The target is the sporulation protein YqfC from Eubacteriales, and the sequence shown may be only one domain of it.

Target sequence: MKKKKLQEVKSTVSEMFDLPKEITLNMPKMNLIGNSQMMVENHRGIIEYTPDLIRVNSTTGVIRVRGNQLNLRNIAADDIMINGDIKSIEFI

Starting antibody, heavy chain (HC) and light chain (LC) variable domains, each numbered sequentially from its first residue: VH: QVQLVQSGGGVVQPGRSLKLSCLASGYTFTRYSMNWVKQRPGRGLEWIGRIVPLIGYTHYNQDFKDRFTISRDKSKNTLYLQMNSLRPEDTAVYYCARSRGSSYFDWGQGTLVTVSS VL: DIQMTQSPSTLSASVGDRVTITCKASENIYDYLSWYQQKPGKAPKLLIYGADSLETGVPSRFSGSGSGTDFTLTISSLQPDDFATYYCGQDYSVDATFGQGTKVEVK

A model of the two together, with the target as the first chain:
Amino acid sequence: MKKKKLQEVKSTVSEMFDLPKEITLNMPKMNLIGNSQMMVENHRGIIEYTPDLIRVNSTTGVIRVRGNQLNLRNIAADDIMINGDIKSIEFI
Amino acid sequence: QVQLVQSGGGVVQPGRSLKLSCLASGYTFTRYSMNWVKQRPGRGLEWIGRIVPLIGYTHYNQDFKDRFTISRDKSKNTLYLQMNSLRPEDTAVYYCARSRGSSYFDWGQGTLVTVSS
Amino acid sequence: DIQMTQSPSTLSASVGDRVTITCKASENIYDYLSWYQQKPGKAPKLLIYGADSLETGVPSRFSGSGSGTDFTLTISSLQPDDFATYYCGQDYSVDATFGQGTKVEVK
């Protein structure tokens, strides 16, 4: 009985340290497929768009993507797909 | 060579509308961000907004977003600024500009808009 | 919005002088700072990008320095062609902003 209750308390405390959905729903979510495709969800605006460099605003700062022959495609209102030869991703 | 050739300016009465054009040539129009910049006579530069021509994404300076709309025609390599409900303080030269590396490295020649009774 | 404050607003100088113009950002913009030259009746012309990189075709007497919030444009030996108005501008944020300008005029 006491060991079971202690394990349940430990499990509950661990779950309490998970980020709330309300916070994670507002954060940028990035998914890479190799180095040729990158989806950015929940962006807060496109700052710069060139063949070599794309900068995107977010709640956690600016996401800078460097590469070659970069382009964009809308997925949804605040979601974009970056295509091309992606060389680096930086958070600034 | 890259050229941004502007047109569509003139003298208009307050409350009227005007649409400015910026014809781009010498580069792939859909591969770069484009911008509009305002300069009142004897004053500094004021950024109006940005467009990503490939997808039509726009972002505006809050001071302009209610009355000004940026658009483009990809088939004509042309950038537009639609200005509505014009006021005397909108009297200015308007520039289109191409950006790279956080800099405006190609500028149109400017279009004068005069708003007066 | 990130405010850009230039100093001085007006500067009187002679040919051959060393000219220094400063630009201060209200927040960290890293090196996302550009300098422009504008002459009356003409479009602005890019001089310096990335705080310290000289644009193609710009004379080497122009130089830029700084990072973060404090930036400087220097003309090592002023020439007659350099009497103009100079602007700094930032594109770090989604809302681009310019300094109010510095007019360099004949003493």

Every structure and every verdict on binding below comes from computation; nothing here has been measured in a lab.

## Trial 1: HC I55V

Mutant: HC I55V; classification: predicted affinity-reducing, measured against the template, meaning the best design so far. Here that is the starting antibody, and it stays the template.

HC Ile55 sits in the second heavy-chain loop (CDR-H2), where its side chain packs against the target's Leu72 and Asn74. In the variant, Val55 still reaches Leu72 but trades Asn74 for the target's Arg73. Nearby, HC Leu54 swaps its contact with the target's Tyr49 for one with Asn71, and HC Arg31 gains a side-chain hydrogen bond to the backbone of Gln69. The likely reason for the setback is size: valine is a little smaller than isoleucine and probably fills this greasy contact less well.

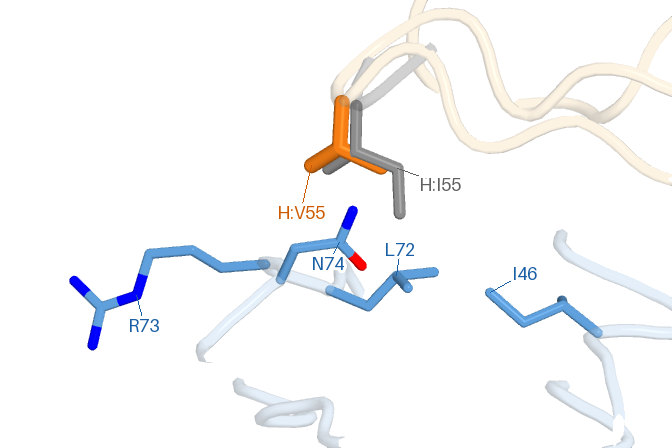
Close-up of HC I55V, with the old side chain in gray, the new one in orange and the target's Ile46, Leu72, Arg73 and Asn74 in blue. In every panel, a dashed line is a polar contact in that particular model; only those that persist from model to model count as bonds in the text.

## Trial 2: LC V94Y

If LC V94Y is tested, it should come out far behind the template, according to the prediction. The starting antibody carries on unchanged.

LC Val94 is in the third light-chain loop (CDR-L3). It is a compact, nonpolar side chain nestled against the target's Gly45, Ile47 and Asn57. The model cannot settle on a position for Tyr94, so there are no new contacts to compare with the old ones. Tyrosine is much larger than valine, and a plausible reading is that the space here doesn't accommodate it.

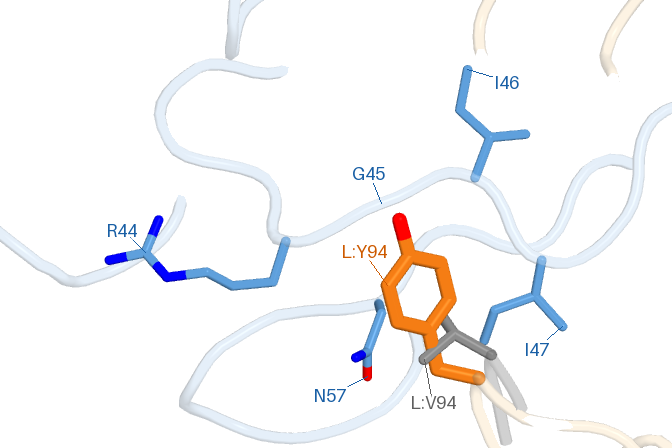
Close-up of LC V94Y with the target's Arg44, Gly45, Ile46, Ile47 and Asn57.

## Trial 3: HC Y57F

When introduced into this binder, HC Y57F is predicted to impair binding to the target. The template remains the starting antibody.

This change removes one hydroxyl group and leaves the aromatic ring. HC Tyr57, in CDR-H2, packs against the target's Gly45 and Ile46, and its side chain also hydrogen-bonds to the backbone of Ile46. Phe57 keeps the contact with Ile46 and picks up the target's His43, but loses Gly45 and the hydrogen bond. HC Ile55 gains a contact with the target's Arg73. Phenylalanine's side chain cannot form a hydrogen bond of this kind, which probably accounts for the loss.

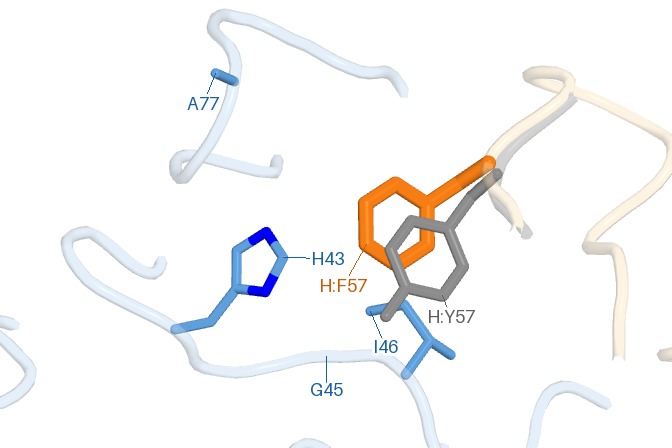
Close-up of HC Y57F with the target's His43, Gly45, Ile46 and Ala77.

## Trial 4: HC I55W with LC Y92F

Mutant: HC I55W plus LC Y92F; classification: strongly affinity-reducing, as predicted. Neither change is kept.

HC Ile55 is the residue touching the target's Leu72 and Asn74. LC Tyr92, in CDR-L3, does several jobs in the template: it packs on the target's Val62 and Ile92, its backbone hydrogen-bonds to Arg55, and its side chain hydrogen-bonds to the backbone of Ile92. In the variant, neither Trp55 nor Phe92 is placed with any certainty. Tryptophan is far bulkier than isoleucine, and phenylalanine lacks tyrosine's hydroxyl, so either could be at fault. With both made together, the blame can't be divided.

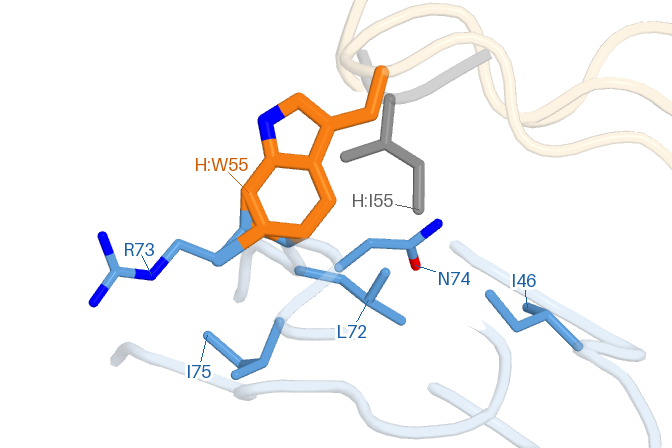
Close-up of HC I55W with the target's Ile46, Leu72, Arg73, Asn74 and Ile75.

## Trial 5: HC Y57V with LC D91V

If HC Y57V and LC D91V are tested together, the pair should come out behind the template, by the model's reckoning. The starting antibody stays in place.

Val57 holds on to the target's Ile46 but gives up Gly45 and the side-chain hydrogen bond to Ile46's backbone. LC Asp91, in CDR-L3, uses its backbone to hydrogen-bond to the target's Arg55, and Val91 does the same. HC Leu54 also loses its contact with the target's Tyr49. The visible damage is mostly on the heavy chain, and as with Phe57, the missing hydroxyl is a reasonable suspect. Still, the pair doesn't show what LC D91V does alone.

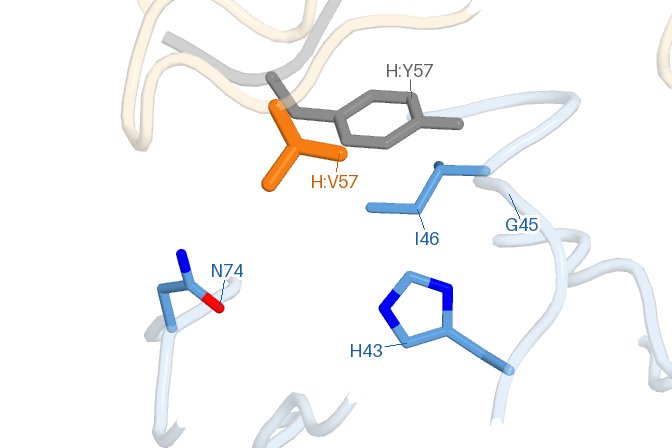
Close-up of HC Y57V with the target's His43, Gly45, Ile46 and Asn74.

## Trial 6: HC Y57F with HC R100K

When introduced into this binder, HC Y57F and HC R100K together are predicted to impair binding to the target. Both are dropped.

Y57F returns here with a partner. HC Arg100 lies in the third heavy-chain loop (CDR-H3), where it makes only glancing contact with the target's Glu48 and Thr50. Lysine keeps the positive charge, so this is a mild swap on paper. The model is unsure where either new side chain goes. Since Y57F alone is already predicted to weaken binding, the result says little about lysine at position 100.

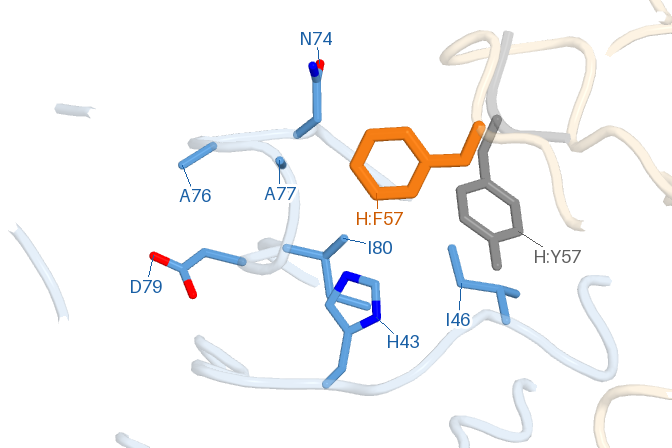
Close-up of HC Y57F with the target's His43, Ile46, Asn74, Ala76, Ala77, Asp79 and Ile80.

## Trial 7: LC V94E

Mutant: LC V94E; classification: strongly affinity-reducing in the prediction. The template is still the starting antibody.

This is the same position as V94Y, now tried with a negative charge. Val94's contacts with the target's Gly45, Ile47 and Asn57 have no clear replacement, because Glu94 has no well-defined position in the model. Glutamate is both larger and far more polar than valine. Taken with the tyrosine variant, this suggests a spot that favors a small, nonpolar side chain.

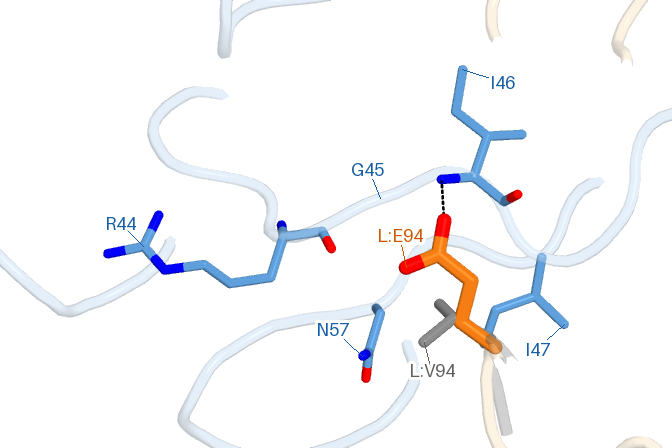
Close-up of LC V94E with the target's Arg44, Gly45, Ile46, Ile47 and Asn57.

## Trial 8: HC R31Q with LC Y92R

If HC R31Q and LC Y92R are tested together, the pair should come out ahead of the template, the model predicts. Both changes are carried forward.

HC Arg31, in the first heavy-chain loop (CDR-H1), packs on the target's Pro51 and hydrogen-bonds through its side chain to the backbone of Leu70. Gln31 keeps Pro51 and loses the hydrogen bond. On the light chain, Arg92 keeps the contact with the target's Val62 and the side-chain hydrogen bond to the backbone of Ile92, but gives up packing on Ile92 and the backbone hydrogen bond to Arg55. The listed contacts shrink while the prediction improves, so they don't explain the gain, and nothing shows which change is responsible.

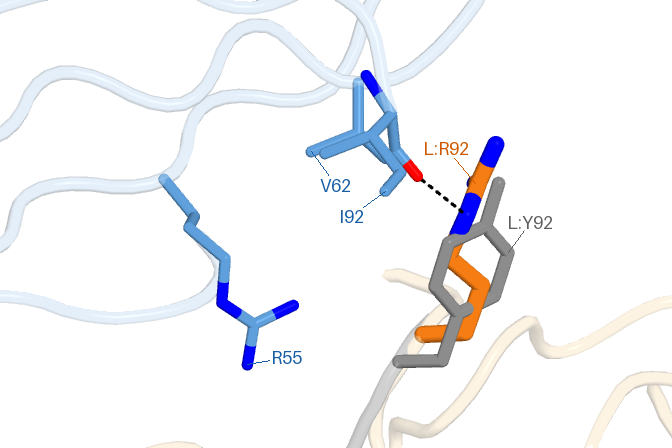
Close-up of LC Y92R with the target's Arg55, Val62 and Ile92.

## Trial 9: HC S99Q

When introduced into this binder, HC S99Q is predicted to improve binding to the target. It joins HC R31Q and LC Y92R in the template.

HC Ser99, in CDR-H3, is a short side chain that only grazes the target's Thr50. Gln99 packs on the target's Glu48, and its side chain hydrogen-bonds to the backbone of Ile47. Two neighbors also gain contacts: HC Ser33 with the target's Tyr49, and LC Arg92 with Ile92. The probable advantage is length combined with polarity, since glutamine can reach a backbone that serine does not.

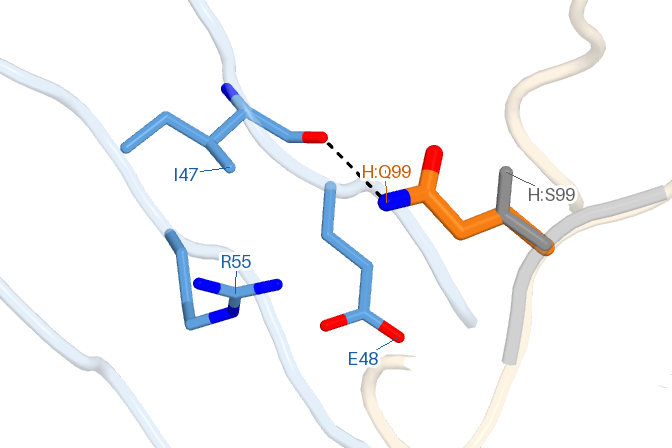
Close-up of HC S99Q with the target's Ile47, Glu48 and Arg55.

## Trial 10: HC Y32V

Mutant: HC Y32V; classification: predicted to be strongly affinity-reducing. The template keeps Tyr32.

HC Tyr32, in CDR-H1, packs its ring on the target's Thr50 and Pro51. Val32 loses Pro51 and has only a faint contact with Tyr49 and Thr50. Over on the light chain, Arg92 no longer packs on the target's Ile92. Valine is much smaller and has no aromatic ring, so it probably can't cover the surface that tyrosine does.

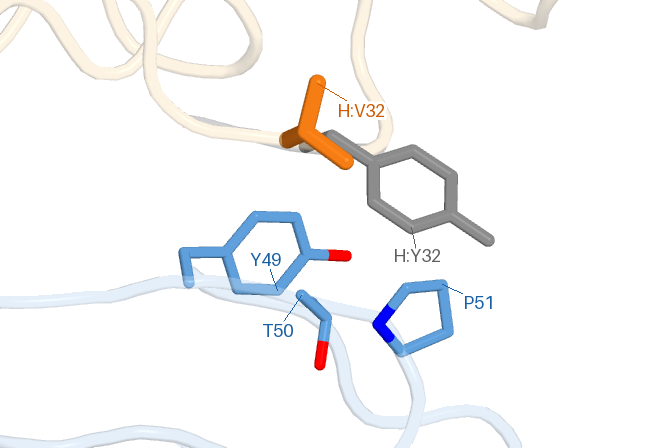
Close-up of HC Y32V with the target's Tyr49, Thr50 and Pro51.

## Trial 11: HC Q99R

If HC Q99R is tested, it should come out far behind the template, on the model's prediction. Gln99 stays.

Arg99 still packs on the target's Glu48, but the side-chain hydrogen bond to Ile47's backbone is gone, and the new positive charge sits close to the target's Arg55. HC Ser33 loses its packing on Tyr49 and its side-chain hydrogen bond to that residue's backbone, and LC Arg92 loses Ile92. Small gains by HC Thr30, with a backbone hydrogen bond to Tyr49, and by HC Ile55, against Asn74, don't make up for this in the prediction. Repulsion between like charges is the likely problem.

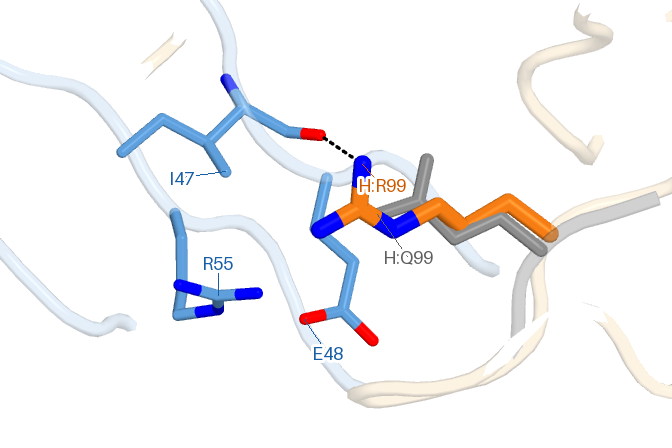
Close-up of HC Q99R with the target's Ile47, Glu48 and Arg55.

## Trial 12: HC S33L

When introduced into this binder, HC S33L is predicted to impair binding to the target severely. The template is unchanged.

HC Ser33, in CDR-H1, is small but busy. It forms a backbone-to-backbone hydrogen bond with the target's Tyr49, a second from its side chain to the same backbone, and packs on Tyr49 too. Leu33 packs on Glu48 and Tyr49 but has neither hydrogen bond. Its neighbors suffer as well: HC Gln31 loses Pro51, and HC Tyr32 loses both Thr50 and Pro51. A few contacts appear elsewhere, without rescuing the prediction. Leucine is bulkier and its side chain can't hydrogen-bond, which fits the result.

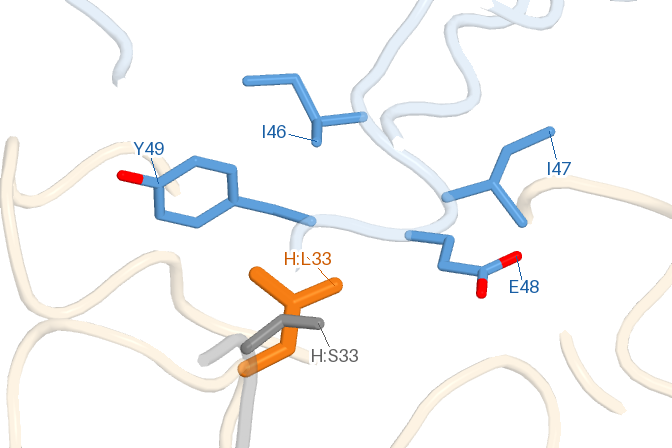
Close-up of HC S33L with the target's Ile46, Ile47, Glu48 and Tyr49.

## Trial 13: HC S33T with LC D91G

Mutant: HC S33T plus LC D91G; classification: predicted affinity-reducing. Neither is adopted.

Thr33 keeps the side-chain hydrogen bond to the backbone of the target's Tyr49, but loses the backbone-to-backbone bond and the packing. In the current template, LC Asp91 forms a salt bridge with the target's Arg55, though it also lies near the like-charged Glu48. Gly91 keeps only the backbone hydrogen bond to Arg55. Elsewhere, HC Tyr32 loses Pro51, HC Gln99 loses Glu48 and HC Arg50 loses a hydrogen bond to Ile46's backbone. Glycine has no charge to offer Arg55, a possible part of the cost, but the two changes can't be separated.

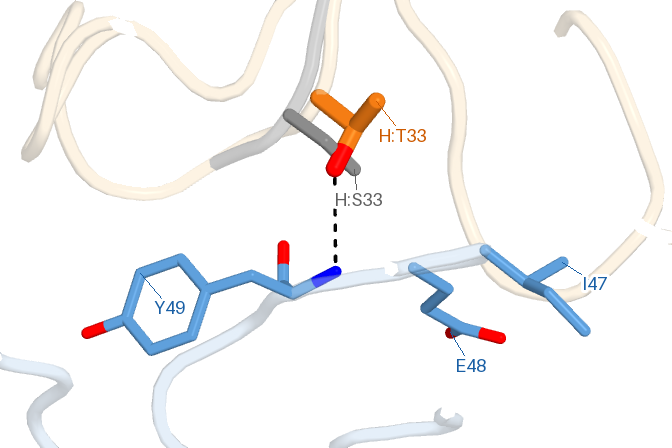
Close-up of HC S33T with the target's Ile47, Glu48 and Tyr49.

## Trial 14: HC R100Y

If HC R100Y is tested, it should come out far behind the template, as the model sees it. Arg100 stays.

Arg100 only brushes the target's Glu48 and Thr50, whereas Tyr100 packs firmly on Thr50. Yet HC Tyr32 loses Pro51, and HC Ser33 loses both its backbone-to-backbone hydrogen bond and its packing on Tyr49. A bulky aromatic ring may disturb these neighbors, so that one new contact costs several established ones.

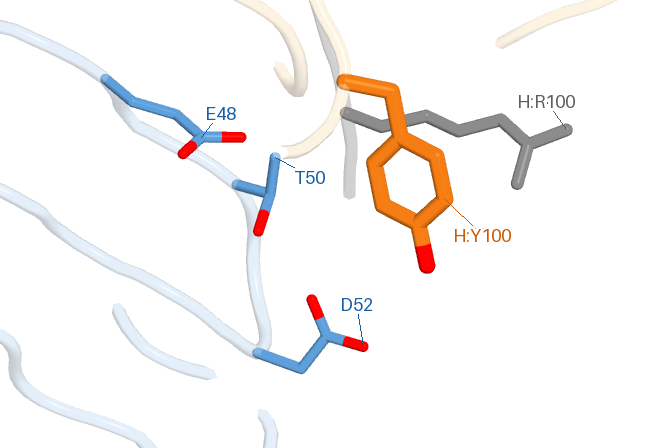
Close-up of HC R100Y with the target's Glu48, Thr50 and Asp52.

## Trial 15: HC G101N

When introduced into this binder, HC G101N is predicted to improve binding to the target. It becomes part of the template.

HC Gly101, in CDR-H3, has no side chain, and its backbone hydrogen-bonds to the target's Glu48. Asn101 makes that same backbone bond, with no other change in contacts to point to. The reason for the predicted gain therefore stays open.

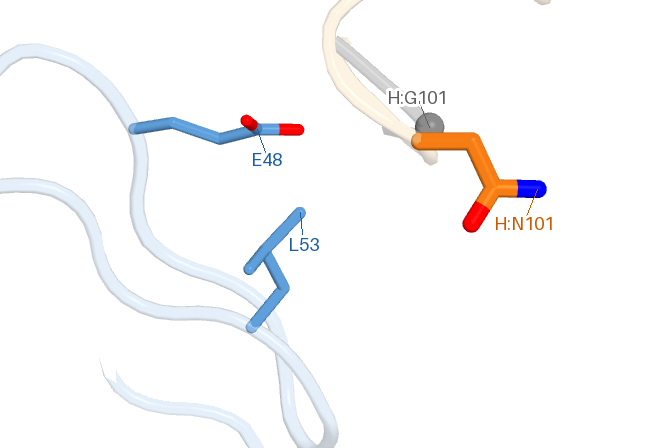
Close-up of HC G101N with the target's Glu48 and Leu53.

## The final design

The best design overall is this last variant, carrying HC R31Q, S99Q and G101N with LC Y92R. It is predicted to bind far better than the starting antibody.

Final heavy and light chains: VH: QVQLVQSGGGVVQPGRSLKLSCLASGYTFTQYSMNWVKQRPGRGLEWIGRIVPLIGYTHYNQDFKDRFTISRDKSKNTLYLQMNSLRPEDTAVYYCARQRNSSYFDWGQGTLVTVSS VL: DIQMTQSPSTLSASVGDRVTITCKASENIYDYLSWYQQKPGKAPKLLIYGADSLETGVPSRFSGSGSGTDFTLTISSLQPDDFATYYCGQDRSVDATFGQGTKVEVK

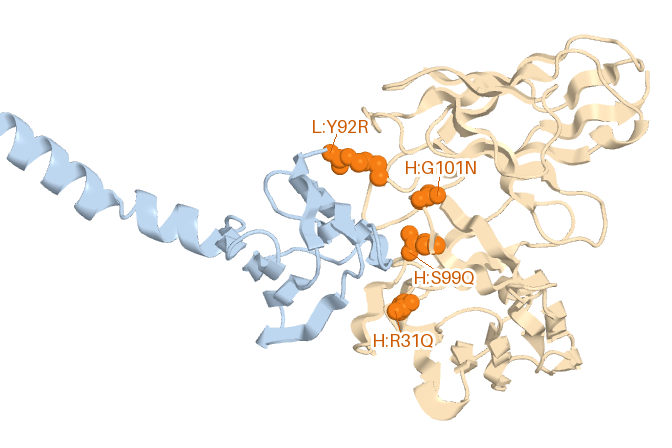
The whole final complex, with the target in pale blue, the binder in pale orange and the side chains that differ from the start as orange spheres.

## What this target wants from a binder

The predictions favor a heavy chain that follows the target's stretch from Ile46 to Pro51 closely. Position 33 wants a small side chain that can hydrogen-bond, as serine does with Tyr49; leucine is strongly disfavored, and threonine fared worse in a pair. Position 32 wants a large aromatic against Thr50 and Pro51. Position 57 wants tyrosine, with both ring and hydroxyl, beside Ile46. At position 55, isoleucine is favored over the smaller valine, and tryptophan did badly alongside another change.

In CDR-H3, position 99 favors a long, neutral, polar side chain. Avoid a positive charge there, so close to the target's Arg55. Keep arginine at 100 rather than tyrosine; lysine remains unresolved. Asparagine is favored over glycine at 101, for reasons the contacts don't reveal.

On the light chain, position 94 calls for something small and nonpolar, and both tyrosine and glutamate are strongly disfavored. Aspartate at 91 looks worth keeping for its charge pairing with Arg55, though it was only ever changed alongside another residue. Arginine at 92 and glutamine at HC 31 are favored as a pair, and their separate contributions are unknown.

The broader lesson is to judge a change by its neighbors too: a new contact is a poor bargain, in these predictions, when it unsettles the hydrogen bonds and packing around Tyr49 and Pro51.